Fitting a minibinder to the loops of a uracil-DNA glycosylase-like protein

A surface made largely of loops, rich in arginine, lysine and exposed backbone, poses an awkward chemical problem: a binder must replace water around these polar groups while finding enough nonpolar surface to lean on. Here that surface belonged to a uracil-DNA glycosylase-like domain-containing protein from Arachidicoccus. All structures and binding effects described here were computed, and none was measured in an experiment.

Target sequence: MKTEHHPYEPFIPENLEILIVGSFPGKEQTQSTELLNNWFYGAPRNQFWKIIESVFEKELKTREAKQQLFYSLNIGLADVILKAKRTANTNLDQNLDIVEWNDKALKIILLQYPNVCVLCTSKFVEKHFRKLFPYFKNIRSLPSPSPRYATMSLKEKVEAYKKMLAIFDHL

Starting binder, 84 residues: MTAREFLRKYFTKEEAATLIAYLVDLAEDGKLPELKGEEAEIAEKFLDWFFAEEDGEEYEGNPEFDYEEIREVLERALEKLRAQ

The two are predicted to dock like this:
Amino acid sequence: MKTEHHPYEPFIPENLEILIVGSFPGKEQTQSTELLNNWFYGAPRNQFWKIIESVFEKELKTREAKQQLFYSLNIGLADVILKAKRTANTNLDQNLDIVEWNDKALKIILLQYPNVCVLCTSKFVEKHFRKLFPYFKNIRSLPSPSPRYATMSLKEKVEAYKKMLAIFDHL
Amino acid sequence: MTAREFLRKYFTKEEAATLIAYLVDLAEDGKLPELKGEEAEIAEKFLDWFFAEEDGEEYEGNPEFDYEEIREVLERALEKLRAQ
């Protein structure tokens, strides 16, 4: 399998307060240039943007609408993996052989925004983020927005995101 | 009956979560046809039902479902997972 590169730079609002950190985009984002409104969490059944729409009561049909909302809320997006090979043509994190972590970009962000709260979108991400930055403590986790994480319903995920974001006065 | 109510009727919470994850993996890999051909169509229909309801949408196919057929396909998928 070919090495896949993260297609997106970290999205960092000027006054970053919360950085939501995922693992790596799906194959539809890394292997295709034809998906015009594609961005972080763009896989067809991924629930992230549906959760965000419900939390903020907004319709987010375009990449630009998503970016405008997060910019206005001082919420950034990044992933822990910069380069990987898929051991199978799936969106599973466990089917990724990591070639390069995104630690250099993340380090710059954490140095520039030392008070940022990092919200990891899975336990996999949290585990690896803590290993990369063992001295950085302002880290919490969100339920995975992956459709594979079906133990928690979409409604339950929305409530968990609301509770987390309420701590930071973003509701 | 909702898709989650259907799952609770025939499967434990853990079995249901495992089935959804497995079927999503197959669908994303383009491997649903590796279930026997007719089972692939039924599995895709079930996934469309499940995720439409997660999105808060009505799924127009509900009155036309053969629930016993869907149950049997899901039970066989679970058996395949456990044999691995």
């Amino acid at each position: 399998m070919k090495t896949e590169h993260h297609p997106y730079e970290p999205f960092i609002p000027e006054n970053l307060e919360i950085l939501i950190v995922g693992s790596f985009p799906g194959k539809e984002q890394t292997q295709s240039t034809e998906l015009l409104n594609n961005w972080f969490y763009g896989a067809p059944r991924n629930q992230f943007w549906k959760i965000i729409e419900s939390v903020f009561e907004k319709e987010l049909k375009t990449r630009e609408a998503k970016q405008q909302l997060f910019y206005s809320l001082n919420i950034g997006l990044a992933d822990v993996i910069l380069k990987a090979k898929r051991t199978a043509n799936t969106n599973l994190d466990q089917n990724l052989d990591i070639v390069e972590w995104n630690d250099k970009a993340l380090k710059i962000i954490l140095l520039q925004y030392p008070n940022v709260c990092v919200l990891c979108t899975s336990k996999f991400v949290e585990k690896h983020f803590r290993k990369l930055f063992p001295y950085f403590k302002n880290i919490r986790s969100l339920p995975s927005p992956s459709p594979r994480y079906a133990t928690m319903s979409l409604k339950e995920k929305v409530e968990a995101y609301k509770k987390m974001l309420a701590i930071f006065d973003h509701l | 009956m909702t898709a989650r109510e259907f799952l609770r009727k025939y499967f434990t919470k853990e079995e249901a979560a495992t089935l959804i994850a497995y079927l999503v993996d197959l669908a994303e890999d383009g491997k649903l046809p590796e279930l026997k051909g007719e089972e692939a169509e039924i599995a895709e229909k079930f996934l469309d039902w499940f995720f439409a309801e997660e999105d808060g949408e009505e799924y127009e196919g509900n009155p036309e479902f053969d629930y016993e057929e869907i149950r049997e396909v899901l039970e066989r998928a679970l058996e395949k997972l456990r044999a691995q």

The binder presented helices 2 and 4 to the target, along with R4 from helix 1. Each candidate was made from the best design so far, the incumbent, and compared with it.

The first candidate, E44P, was predicted to bind worse than the starting design. Binder E44, in helix 4, had only grazed target R45, yet with proline the complex could not be modelled reliably. Proline lacks the backbone NH used in helical hydrogen bonding, so a disturbed helix is a plausible cause.

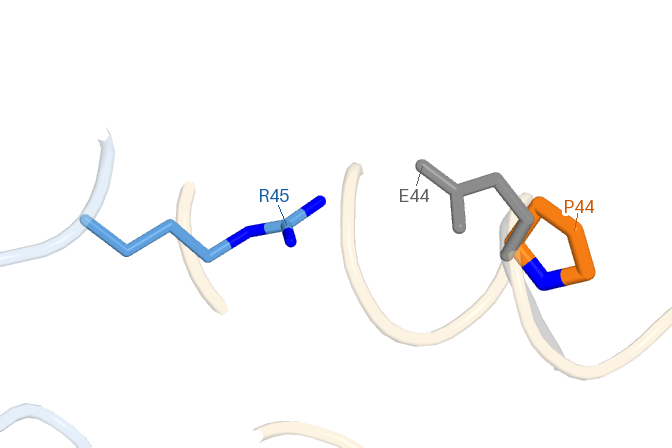
E44P near target R45, overlaid on the earlier design's pose, with the old side chain gray, the new one orange and target residues blue. Each close-up shows one of several predicted models, with close polar atoms joined by dashes; the text counts only contacts that most of the models share.

D29P was also expected to reduce affinity. In helix 2, binder D29 had formed a salt bridge with target K27 and lain against T90, hydrogen bonding to its backbone. The variant had no dependable placement, and either the missing carboxylate or proline's backbone constraint could have been responsible.

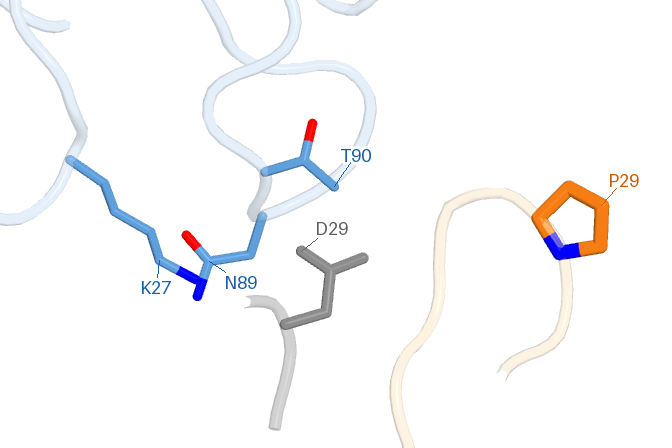
D29P overlaid on the earlier design's pose, with target K27, N89 and T90.

With R4E+E44D, predicted affinity decreased. Binder R4 had hydrogen bonded to the backbone of target A150 and rested against S153. Glutamate cannot donate such a bond to a carbonyl, which may have mattered, but the binding mode became uncertain and the shortening at position 44 could also have contributed.

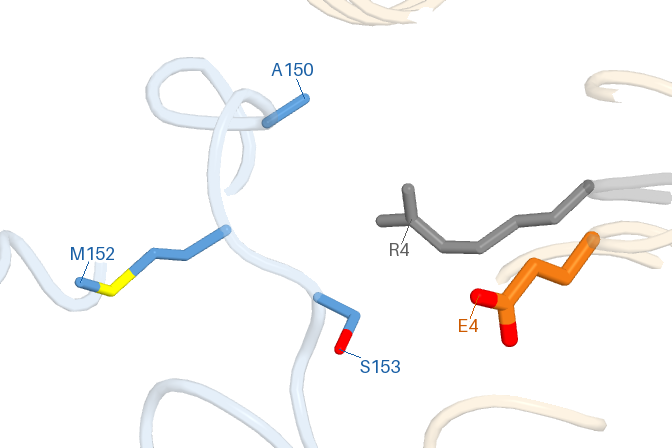
R4E with target A150, M152 and S153.

E44K+D55N was predicted to stabilize the complex and became the incumbent. Binder K44 made no lasting contact, while N55, in helix 4, stayed against target K50 without the aspartate's salt bridge. Elsewhere, binder A17 settled onto target A150, and binder E28 gained a hydrogen bond to the backbone of target N91. Helix 2 may have seated better, though neither mutation can be credited separately.

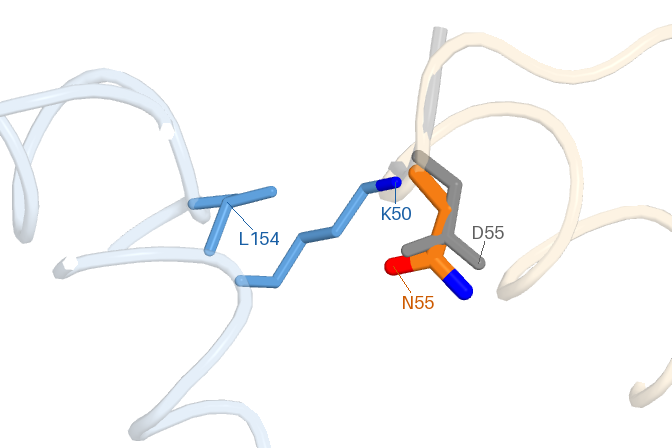
D55N with target K50 and L154.

R4Y+N55I was expected to hurt. It removed the arginine that reached the backbone of target A150 and put a β-branched hydrophobe in place of the asparagine beside target K50. No trustworthy arrangement emerged, so the two effects could not be separated.

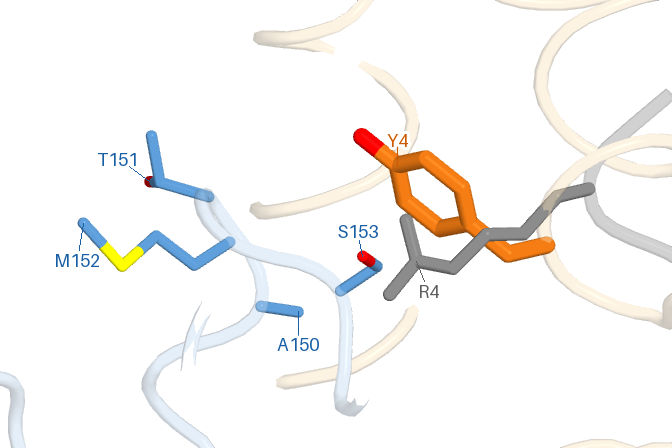
R4Y with target A150, T151, M152 and S153.

N55M left predicted affinity about the same, and the incumbent stayed. Methionine lay against target K50 as asparagine had, although binder D48 lost its salt bridge to target R45. Position 55 apparently did not require a polar side chain, perhaps because a lysine's hydrocarbon stem can also accommodate a flexible nonpolar neighbor.

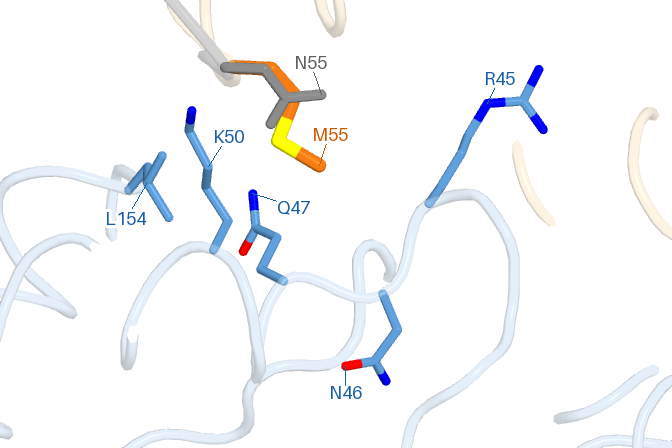
N55M with target R45, N46, Q47, K50 and L154.

P63G was likewise predicted to make little difference and was not kept. Neither proline nor glycine at this binder loop position engaged the target, and the added backbone freedom had no evident consequence.

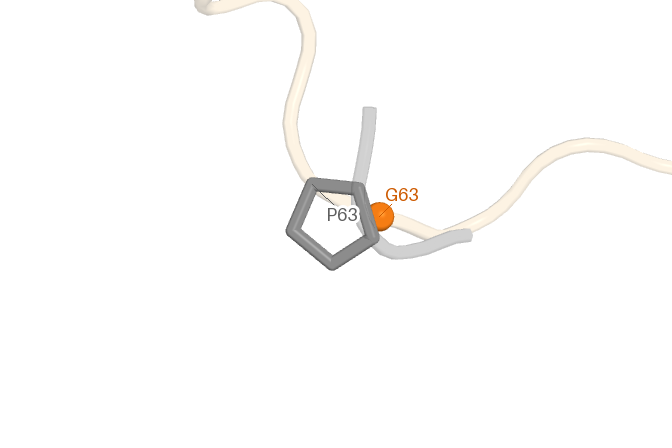
P63G, with no target residue close enough to be drawn.

D25A was predicted to destabilize the complex. Binder D25, in helix 2, had lain against target R148 and paired with its charge, whereas alanine only brushed it. Binder E28 also lost its bond to the backbone of target N91. The aspartate therefore seemed to help hold this stretch of helix in place.

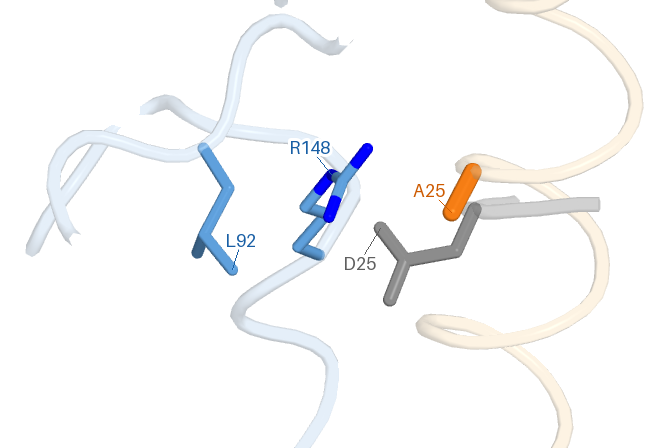
D25A with target L92 and R148.

Predicted affinity increased with E53T, which was carried forward. Neither residue at this helix 4 position made a persistent target contact, but binder A17 now reached target T151 and binder E54 met S153. The effect was presumably indirect, and the contacts do not show how threonine produced it.

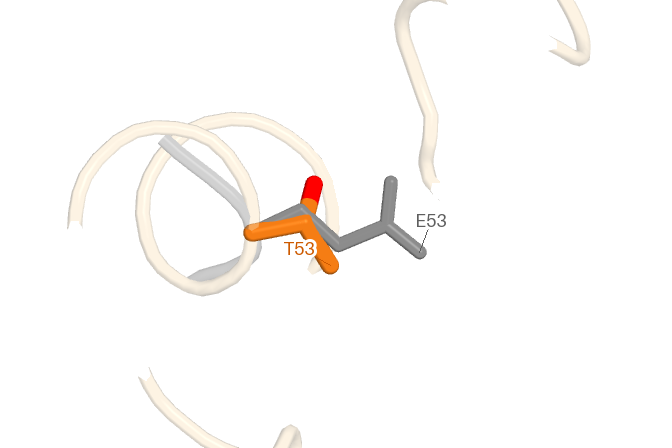
E53T, with no target residue near enough to be shown.

Next door, E54D was predicted to bind about as well as the incumbent, which remained. The shorter acid kept the contact with target S153 and the hydrogen bond to the L154 backbone, and also nestled against L154. Binder N55 exchanged target K50 for L154, while binder A17 lost T151. The gains and losses appeared to cancel.

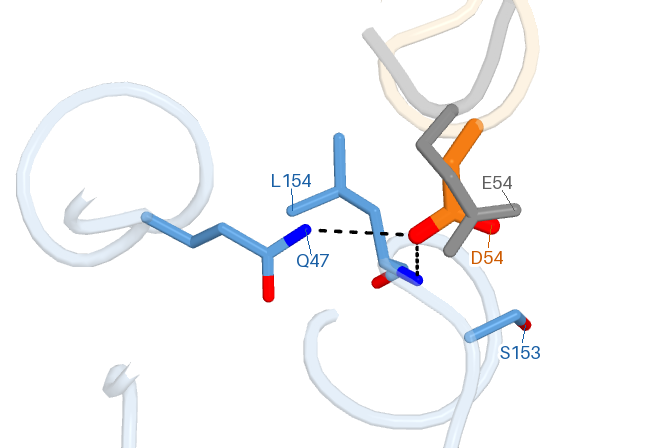
E54D with target Q47, S153 and L154.

F51L was expected to reduce affinity. The ring of binder F51, in helix 4, had spanned target R45 and P147, but leucine reached only R45. An aromatic face suits both a guanidinium group and a proline ring, and the smaller aliphatic side chain probably could not cover both.

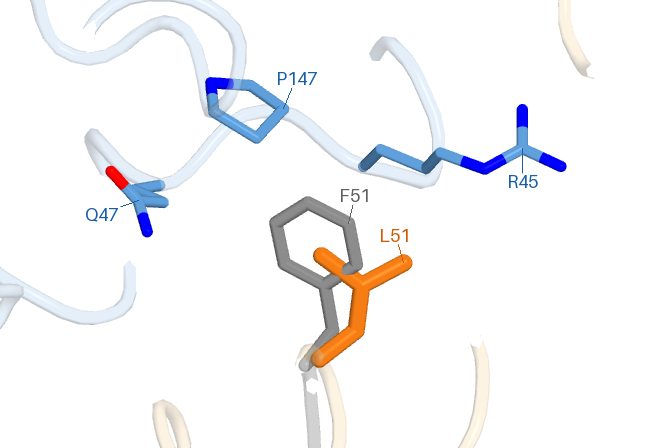
F51L with target R45, Q47 and P147.

R4K+E28I was predicted to bind far worse. Binder E28, in helix 2, had formed a salt bridge with target R148, rested against N91 and bonded to its backbone, while its own backbone bonded to target K27. Isoleucine offers no polar side-chain atoms, and lysine at position 4 keeps arginine's charge without its broad array of donors. Either could have mattered, since the complex could no longer be placed with confidence.

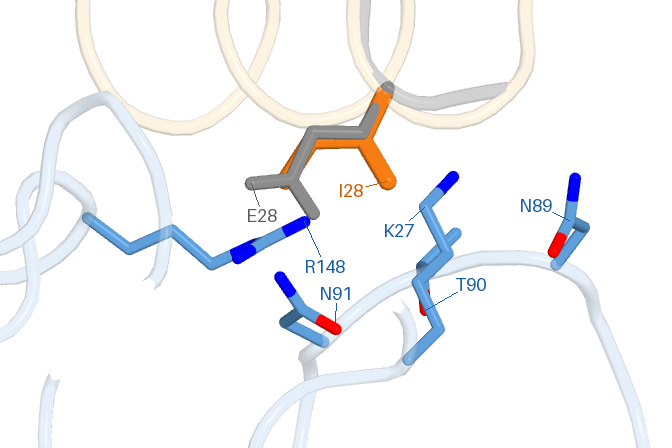
E28I overlaid on the earlier design's pose, with target K27, N89, T90, N91 and R148.

R4H, tried alone, was predicted to bind worse. Histidine held neither the backbone of target A150 nor S153, probably for lack of reach. Binder A17 lost target T151, and binder D25 shifted its packing from R148 to L92. A new hydrogen bond between binder E54 and target Q47 apparently did not compensate.

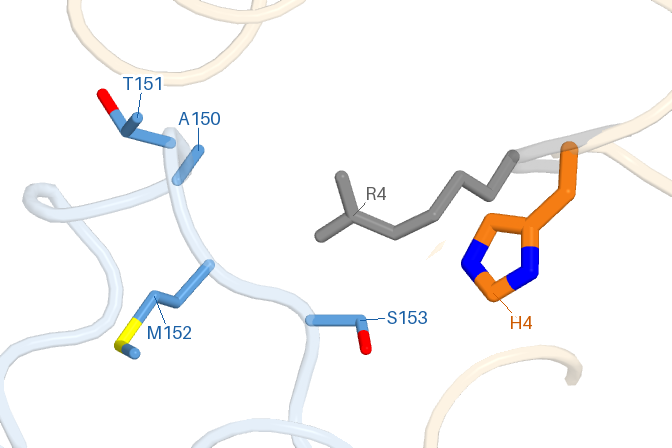
R4H with target A150, T151, M152 and S153.

For A17H, predicted affinity decreased sharply. The methyl group of binder A17 had fitted against target A150 and T151, where helix 2 approached the loop closely. An imidazole was probably too bulky for that space, although no reliable model of the complex was available to confirm a clash.

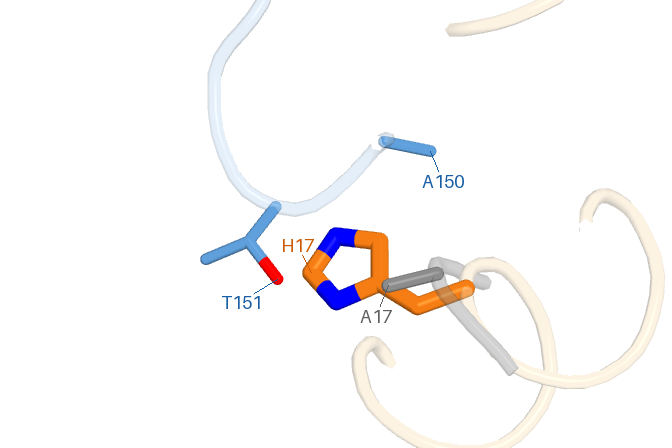
A17H with target A150 and T151.

A27E was predicted to stabilize the complex greatly and became the incumbent. Binder A27, in helix 2, had scarcely reached target R45, whereas glutamate formed a salt bridge with it. No other contact changes appeared, suggesting that the benefit came from placing a negative charge within reach of this arginine.

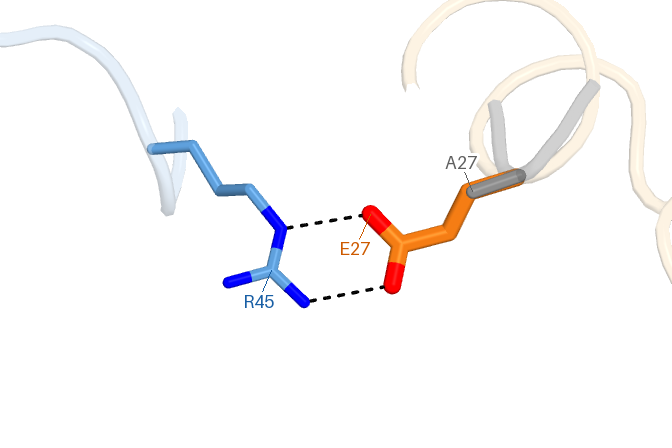
A27E with target R45.

E54D+N62T was expected to enhance affinity, and both mutations were kept. Binder D54 retained target S153 and the L154 backbone and added a hydrogen bond to Q47. Binder N55 also bonded to Q47, and binder R4 gained the backbone of target M152. Loop position 62 stayed clear of the target before and after. Because E54D alone had been neutral before A27E arrived, the gain could reflect N62T, the new background or the combination.

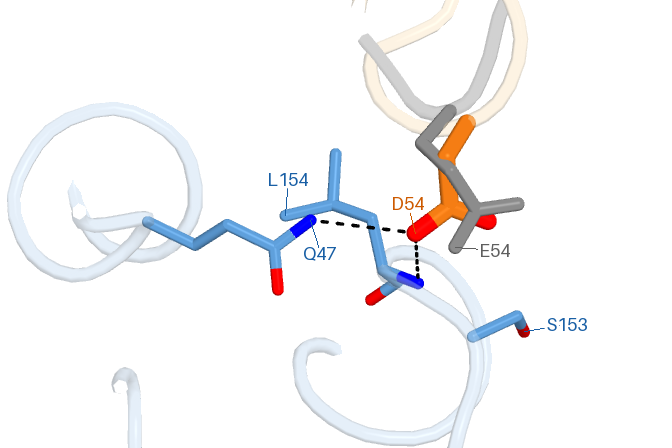
E54D with target Q47, S153 and L154.

E28D left predicted affinity essentially unchanged and was not adopted. The aspartate preserved the glutamate's interactions with target K27, T90, N91 and R148, added a salt bridge to K27 and lay against R148. It also came close to the target's own E28, and repulsion between the acids may have offset the gains.

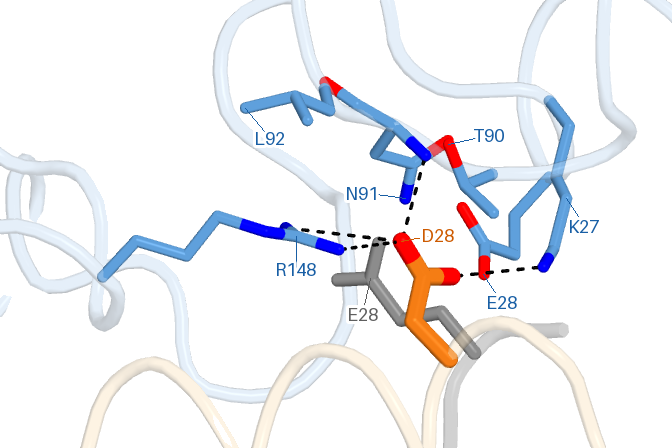
Binder mutation E28D with target K27, E28, T90, N91, L92 and R148.

E27F+E28K was predicted to destabilize the complex severely. Binder F27 lost the salt bridge to target R45 and found no other partner. Binder K28 kept only the backbone bond to target K27, giving up T90, N91 and R148. Binder A17 also left target A150 and T151, and binder R4 lost M152, although binder L47 met target R45 and N55 met L154. Stripping acids from beside the arginines was the likely cause, but each mutation's share is unknown.

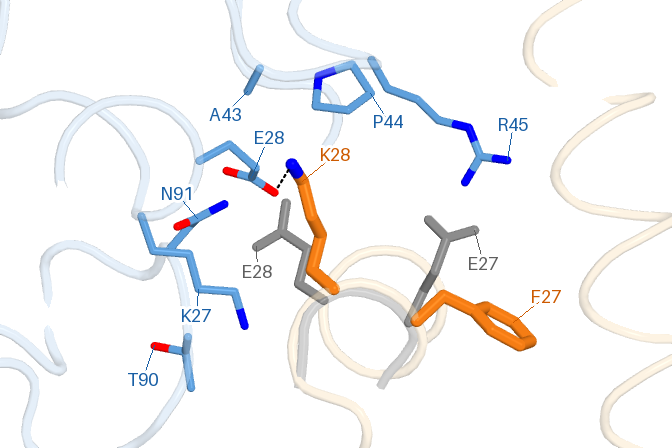
Binder mutations E27F+E28K with target K27, E28, A43, P44, R45, T90 and N91.

The best design overall was therefore A27E+E44K+E53T+E54D+D55N+N62T. It was predicted to bind far better than the starting design, with a confidently modelled interface.

Final binder: MTAREFLRKYFTKEEAATLIAYLVDLEEDGKLPELKGEEAEIAKKFLDWFFATDNGEEYEGTPEFDYEEIREVLERALEKLRAQ

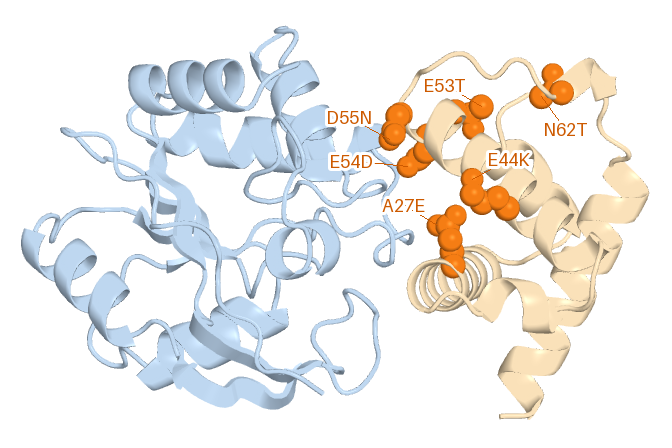
The final complex, with the target pale blue, the binder pale orange and side chains that differ from the start as orange spheres.

The predictions favor a binder that meets this target's arginines with acids. Binder D25 and an acid at position 28, either glutamate or aspartate, served target R148, while E27 and D48 served R45. Glutamate at 27 gave the clearest single gain. Not every charge followed this pattern: the final design had given up the salt bridge to target K50 and tolerated binder K44 near R45.

Around those pairs, the predictions favor particular shapes: an aromatic ring at binder position 51 across target R45 and P147, a small residue at 17 against A150 and T151, and arginine at 4 to reach the backbone of A150 and M152. Binder I20, A21 and V24 supplied nonpolar contact with target A150, R148 and P147, but were never varied. A short acid at 54 and asparagine at 55 suited target Q47, though both positions tolerated alternatives. Threonine at 53 was favored for reasons that remained unclear.

The models argue against proline at helical positions 29 and 44, bulk at 17, leucine at 51, replacing R4, and removing the acids of helix 2 that face the target's arginines.